A Nanobody Interface with a Paenibacillus DUF5071 Protein

The target was a DUF5071 domain-containing protein from Paenibacillus, and the sequence used may represent just one domain of it.

Target sequence: MAAGYKLAYSRKVCNLLLTVPKETVPYVAEVLNGGDDIWKEWCLQCYVSQLPEEFRHPLETQIQRIAYNPTKGEELEEVHITARELLKDFS

Starting nanobody (VHH) sequence: EVQLVESGGGLVQTGGSLRLSCTASGSISNFIIMGWYRQVPGTQYELVAGIAIGDNTYYEDSVKGRFTISRDNAKNTLYLQMNSLKPEDTGMYYCAGMTLTGPEQSWGQGTQVTVSS

Predicted structure:
Amino acid sequence: MAAGYKLAYSRKVCNLLLTVPKETVPYVAEVLNGGDDIWKEWCLQCYVSQLPEEFRHPLETQIQRIAYNPTKGEELEEVHITARELLKDFS
Amino acid sequence: EVQLVESGGGLVQTGGSLRLSCTASGSISNFIIMGWYRQVPGTQYELVAGIAIGDNTYYEDSVKGRFTISRDNAKNTLYLQMNSLKPEDTGMYYCAGMTLTGPEQSWGQGTQVTVSS
């Protein structure tokens, strides 16, 4: 369903997730551990890039794994490039 | 796996009210976001209102002050109260949600809202 992809990757949905980061960080952690590399890339670009510093720590290990030990699918979707850029701001 | 069924649409005059319901086949407490979308034929889907886990809400500017999203987790039901309806609100309204288990989204089949002059 074309509408389903638009909802999942909507900036409005991402911004709504960011209004409750304490509750939604575990969900994003599950996405980063999963197999949907397009969704991972969107979560990094929209959600993590705007996530307040105090909520970033639970995601750091998986972002480091993607940045420096990506799967083939993560490389194809350039998730590792996005992860490396985010890590520059974490230090 | 959770199925959503919309109801409550219909034909109303400008200035009227409708309450849309979206009943889930299972628990909605696991939805991190639920929302109402609408489509006027020939246009893209528009997020009308959303509600996040923790109950923060979003409203499209054109409906703020007129529409209210709410949910009842005990009844597994999402609501959209629509007041002061305008012809511009005409469209097919869809309930949608995202769960904690992945980015896949559940959609209902929609309910038609028609607002006459």
């Amino acid at each position: 369903m074309a509408a389903g992809y638009k909802l999942a990757y909507s900036r409005k949905v991402c911004n709504l997730l960011l209004t409750v980061p304490k509750e939604t960080v575990p969900y994003v952690a599950e996405v980063l551990n999963g197999g949907d590399d397009i969704w991972k890339e969107w979560c990094l670009q929209c959600y993590v890039s705007q996530l307040p510093e105090e909520f970033r720590h639970p995601l750091e290990t998986q972002i480091q794994r993607i940045a420096y030990n990506p799967t083939k699918g993560e490389e194809l979707e350039e998730v590792h490039i996005t992860a490396r850029e985010l890590l520059k701001d974490f230090s | 796996e959770v199925q959503l069924v919309e109801s409550g649409g219909g034909l109303v005059q400008t200035g009227g009210s409708l309450r849309l319901s979206c009943t889930a086949s299972g628990s909605i407490s696991n939805f991190i976001i639920m929302g109402w979308y609408r489509q006027v034929p020939g246009t893209q889907y528009e997020l009308v209102a959303g509600i996040a886990i923790g109950d923060n809400t979003y409203y499209e500017d054109s409906v703020k002050g007129r529409f209210t999203i709410s949910r009842d987790n005990a009844k597994n039901t999402l609501y959209l109260q629509m007041n002061s309806l305008k012809p511009e609100d005409t469209g097919m309204y869809y309930c949608a949600g995202m769960t904690l288990t992945g980015p896949e989204q559940s959609w209902g089949q929609g309910t038609q809202v028609t607002v006459s002059s």

The site was mostly helical, with nonpolar target residues such as V13, L16, L17, Y27 and W39 lying among charged ones such as K12, E23 and E30. The nanobody met it with all three CDR loops and part of its framework. Residues are numbered sequentially along each chain, not by an antibody scheme. All structures and outcomes here were computed, not measured. Every mutation was in the binder, and each mutant was compared with its parent, the best design up to that point.

1. The first mutant combined P103→L and Q105→V in CDR3 and was predicted to bind about as strongly as the parent. P103 had rested against target D36 and W39, whereas leucine touched W39, Y27 and V31. The shorter V105 kept target A8 but lost L7. Elsewhere, binder I53 reached target V20, and binder N56 lost its hydrogen bond to the backbone of target T19. Gains and losses may have cancelled, and the parent was kept.

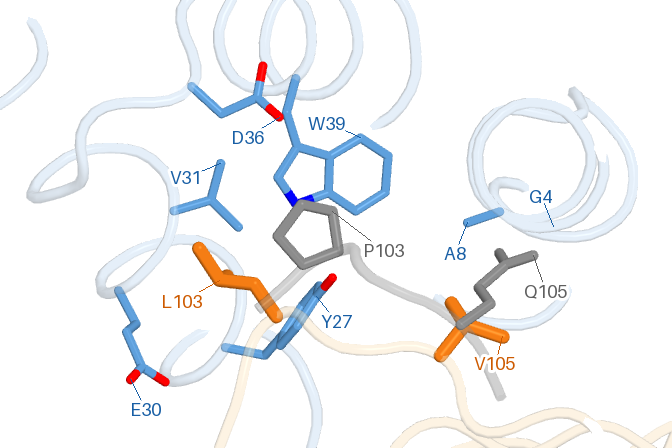
P103→L and Q105→V near target Y27, V31, W39 and A8, with old side chains gray, new ones orange and target residues blue. Throughout, dashed lines are the polar contacts of just the one model drawn; the description keeps to bonds found in a majority of the models.

2. For N56→I in CDR2 with P103→M in CDR3, the prediction was weaker binding. The mutant could not be placed reliably on the target, so its contacts were unknown. N56 had hydrogen-bonded to target T19, which an isoleucine side chain cannot do, and methionine replaced a rigid proline with a flexible chain. Either mutation could have been responsible, and neither was kept.

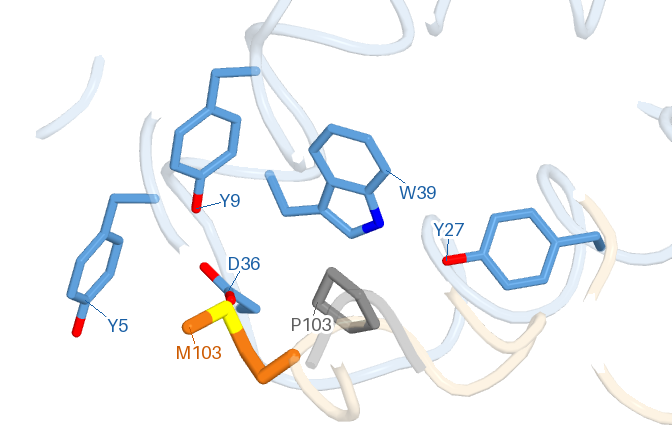
P103→M laid onto the parent's pose, near target Y27, D36 and W39.

3. The binder bearing I32→L in CDR1 and Y58→L in CDR2 was expected to hold the target about as well as the parent. L32 kept target Y27 but lost L17. L58 still lay against target L16, but gave up the tyrosine's packing and hydrogen bond with target K12. That bond therefore seemed dispensable in this setting. The parent was unchanged.

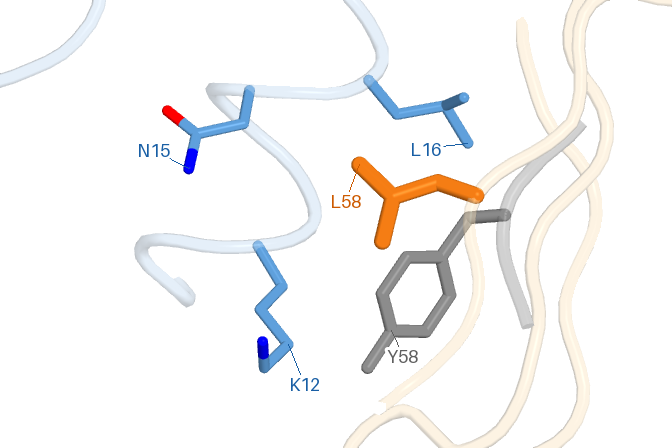
Y58→L beside target K12, N15 and L16.

4. Taken together, I32→H in CDR1 and G102→T in CDR3 appeared to favor binding in the model. Histidine retained target Y27 and lost L17. G102 had made a backbone hydrogen bond to target Y27, whereas threonine only grazed W39. The gains came at binder L100, which added packing on target T24 and V28 and a backbone hydrogen bond to W39, while framework contacts with target K12 and G4 disappeared. The pair may have helped by reseating CDR3, although their contributions could not be separated. This mutant became the parent.

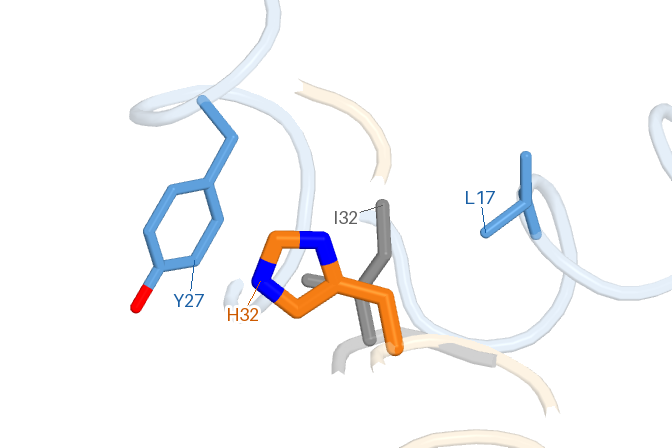
I32→H beside target L17 and Y27.

5. The next mutant carried L100→F in CDR3 and was predicted to bind more weakly than the parent. Leucine had sat among target L17, T24, Y27 and V28. Phenylalanine lost T24 but reached target W42, C43 and Y47, keeping the backbone bond to W39. Binder M98 gained target A8, and binder N56 lost its packing on target T19. The broader contact brought no benefit, perhaps because a rigid ring fitted this hydrophobic pocket awkwardly. Leucine stayed.

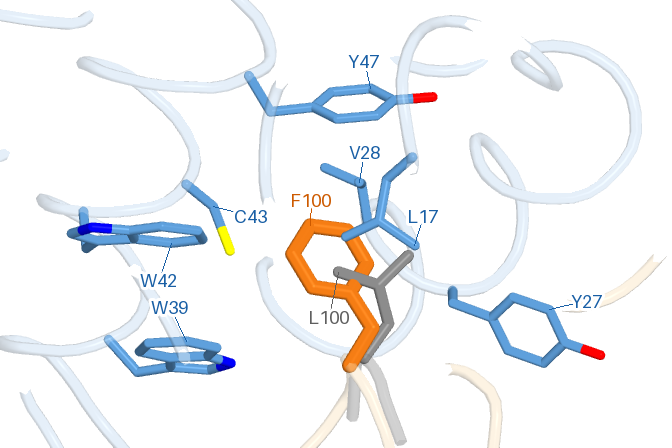
L100→F among target L17, Y27, V28, W39, W42, C43 and Y47.

6. For T57→N in CDR2, the computed verdict was little or no change in binding. Threonine and asparagine each made only glancing contact with target L16. Exchanging small polar residues at the margin of the interface presumably altered little, and the parent was retained.

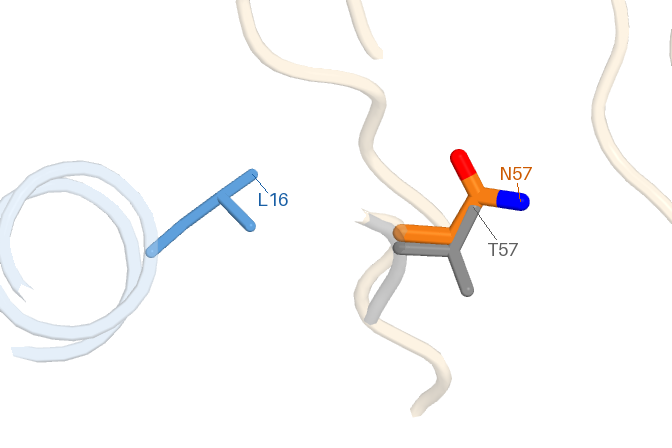
T57→N near target L16.

7. The binder bearing L100→Y was predicted to hold the target far less well than the parent. No dependable pose emerged to compare with leucine's snug position among target L17, T24, Y27 and V28. Tyrosine has the bulk of phenylalanine plus a hydroxyl group, which is costly to bury without a partner and may explain the larger penalty. The mutation was discarded.

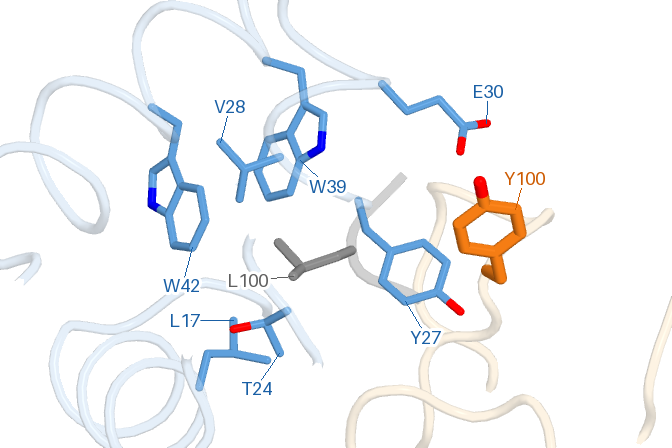
L100→Y laid onto the parent's pose, among target L17, T24, Y27, V28 and W39.

8. In combination, H32→Y and L100→F appeared strongly to disfavor binding in the calculation. The binding mode was uncertain. Phenylalanine alone had carried a smaller penalty, so tyrosine at 32 probably added to it. Both parental residues touched target Y27, and enlarging them together may have crowded that region. Neither mutation was kept.

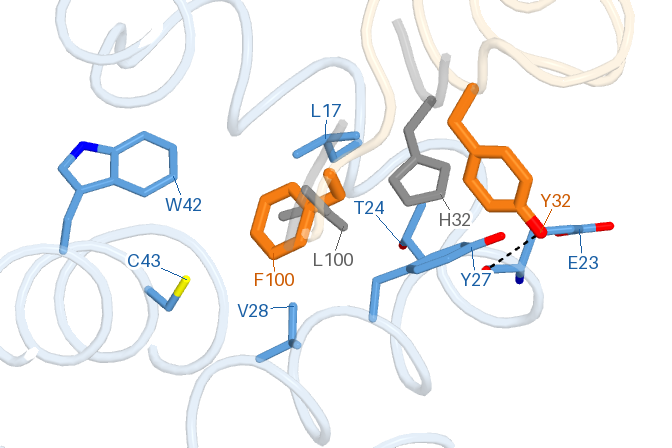
H32→Y and L100→F near target L17, T24, Y27 and W42.

9. A mutant with H32→W and N56→I was predicted to bind far more weakly than the parent. It too lacked a trustworthy pose. Tryptophan may have been too large for histidine's place against target Y27, while isoleucine removed the amide that had bonded to target T19. The loss could not be assigned to either alone, and the parent stood.

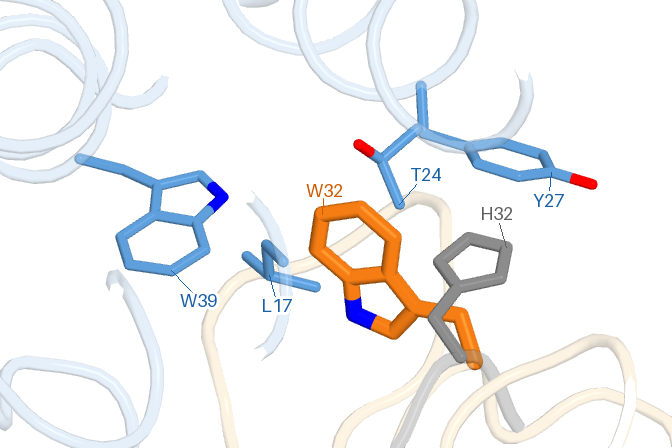
H32→W near target L17, T24, Y27 and W39.

10. For L100→I, the prediction was much stronger binding. Isoleucine kept the packing on target L17, T24 and Y27 and the backbone bond to W39, but lost V28. Binder I53 gained target T24. These modest shifts did not explain so large an effect. Isoleucine matches leucine in size but branches nearer the backbone, which may have suited the pocket or steadied the loop. This mutant became the parent.

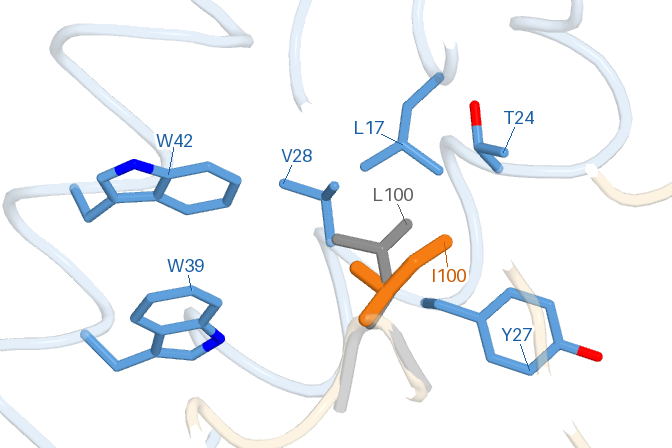
L100→I among target L17, T24, Y27, V28, W39 and W42.

11. The binder bearing N56→I and Y58→H in CDR2 was expected to hold the target far less well than the parent. I56 still touched target V20, but the hydrogen bond to T19 was gone. H58 lost target K12 and scarcely reached L16. Binder I33 also lost target L16, and I53 lost T24. The pair seemed to loosen this side of the interface, and it was not adopted.

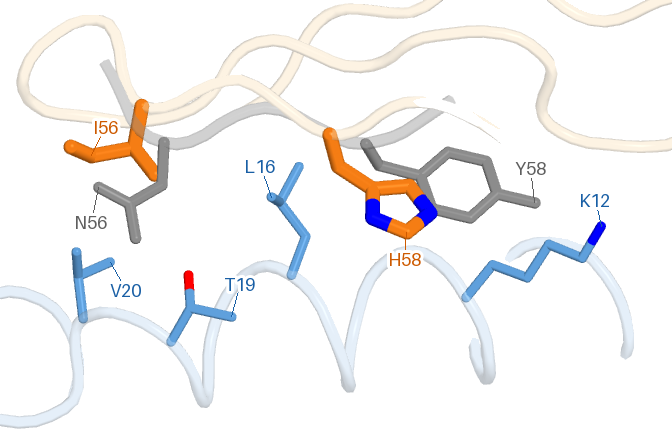
N56→I and Y58→H near target K12, L16, T19 and V20.

12. On its own, I33→L in CDR1 appeared neutral for predicted binding. Leucine covered the same target residues as isoleucine, V13, L16 and L17, although binder I53 lost target T24. This nonpolar patch apparently accepted either isomer. The parent was kept.

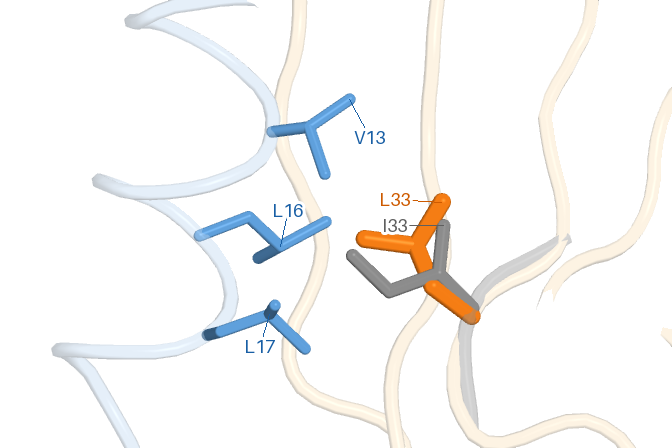
I33→L against target V13, L16 and L17.

13. When I33→L was paired with P103→V, the mutant was predicted to bind far more weakly than the parent. L33 kept the same partners, and valine touched target W39 as proline had, so the contacts offered no explanation. Because I33→L alone was neutral, the cost probably came from valine or from the combination. Valine may have suited the CDR3 backbone poorly, since leucine had been tolerated here in mutant 1, albeit in a different background. Both mutations were dropped.

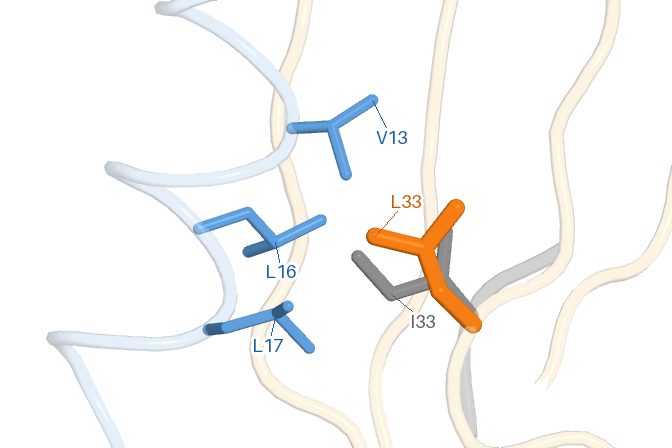
I33→L against target V13, L16 and L17.

14. For I33→V in CDR1 with T101→D in CDR3, the calculation pointed to better binding. The smaller valine kept target L16 and L17 but lost V13. T101 had packed on target Y27 and E30; aspartate kept Y27 but placed a negative charge near E30, normally an unfavorable arrangement. Binder H32 gained target L17 and T24, binder I53 traded target T24 for V20, and binder N56 lost target V20 and its hydrogen bond to T19. Closer seating of H32 may have outweighed the costs, but neither mutation could be credited separately. This mutant became the parent.

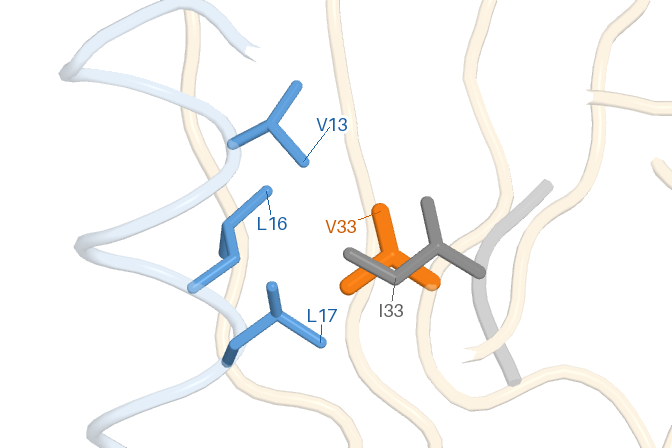
I33→V beside target V13, L16 and L17.

15. The binder bearing T102→Y in CDR3 was predicted to hold the target less well than the parent. Like threonine, tyrosine only brushed target W39, so the contacts did not account for the decline. The large ring gained no useful packing and may have disturbed the loop. Threonine was retained.

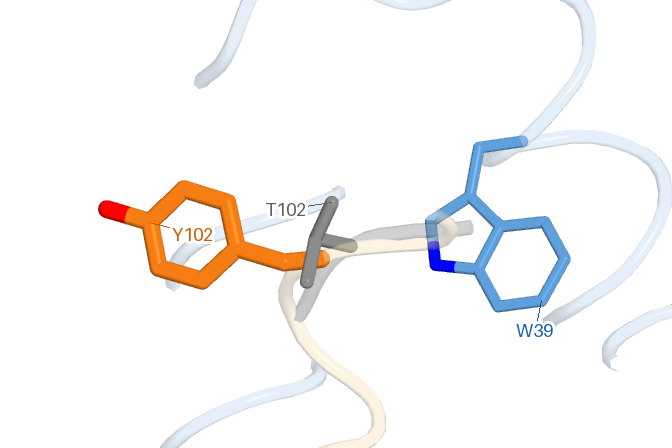
T102→Y near target W39.

16. By itself, Y58→R in CDR2 appeared strongly to disfavor binding in the model. Tyrosine had packed on target K12 and L16. Arginine kept only L16, while binder framework residue L47 picked up target K12. Leucine had also lost K12 in mutant 3 without evident harm, so the likelier problem was a positive charge near that lysine. The parent was kept.

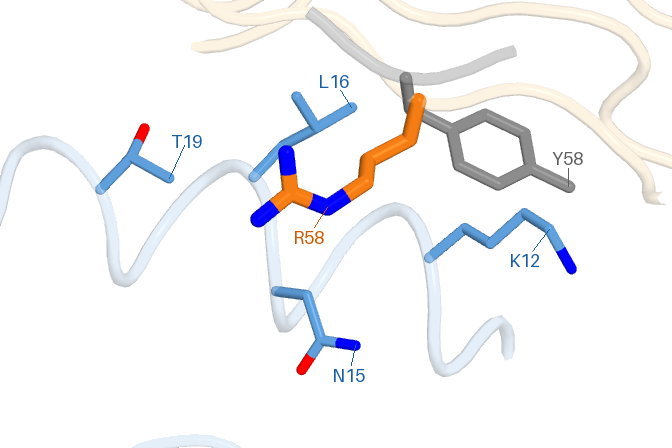
Y58→R near target K12, N15, L16 and T19.

17. A mutant with I51→L and N56→L in CDR2 was predicted to bind far more weakly than the parent. Its position on the target could not be established. In the parent, I51 had only skimmed target L16, and N56 had packed on target T19 without a hydrogen bond. The mutations may therefore have upset the shape of CDR2, though their effects could not be separated. Neither was adopted.

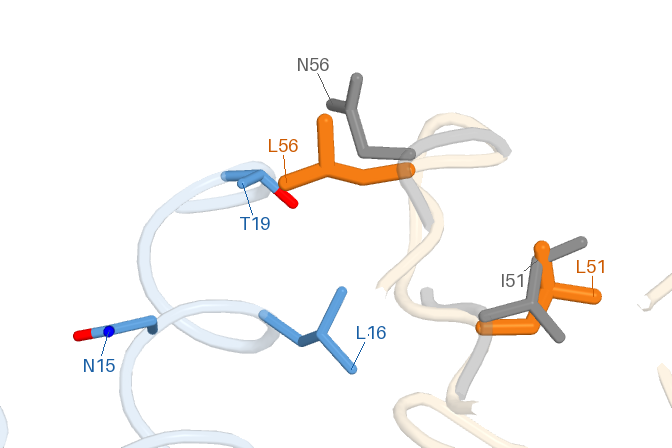
I51→L and N56→L laid onto the parent's pose, near target N15, L16 and T19.

The best design overall was mutant 14, which carried I32→H, I33→V, L100→I, T101→D and G102→T. It was predicted to bind far better than the starting nanobody, and its interface was modelled with confidence.

Final sequence: EVQLVESGGGLVQTGGSLRLSCTASGSISNFHVMGWYRQVPGTQYELVAGIAIGDNTYYEDSVKGRFTISRDNAKNTLYLQMNSLKPEDTGMYYCAGMTIDTPEQSWGQGTQVTVSS

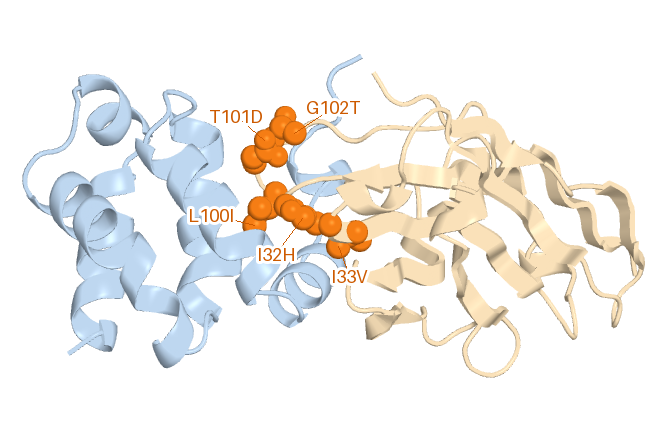
The final complex, with the target pale blue, the binder pale orange and side chains that differ from the start shown as orange spheres.

For this target, the predictions favored above all a compact, branched hydrophobic residue at binder position 100. In the final model, isoleucine sat among target L17, T24, Y27, V28, W42 and Y47, with its backbone hydrogen-bonded to W39. Around it, they favored histidine at 32, against target L17, T24 and Y27, and an aliphatic residue at 33, over target L16 and L17. Binder M98 covered target V13 and L17, and P103 met target Y5 and W39. In CDR2, the preferred residues were asparagine at 56, beside target T19, and tyrosine at 58, across target K12 and L16, although leucine at 58 was tolerated in a double mutant. Aspartate at 101 and threonine at 102 were carried along, but neither was shown to help alone.

The predictions argued against aromatic rings at 100, tyrosine at 102, arginine at 58 and probably valine at 103. Larger aromatics at 32 and aliphatic residues at 56 also accompanied losses whenever they were tried, though always alongside another mutation. Throughout, the models seemed to reward side chains of the right shape over those that simply touched more of the target.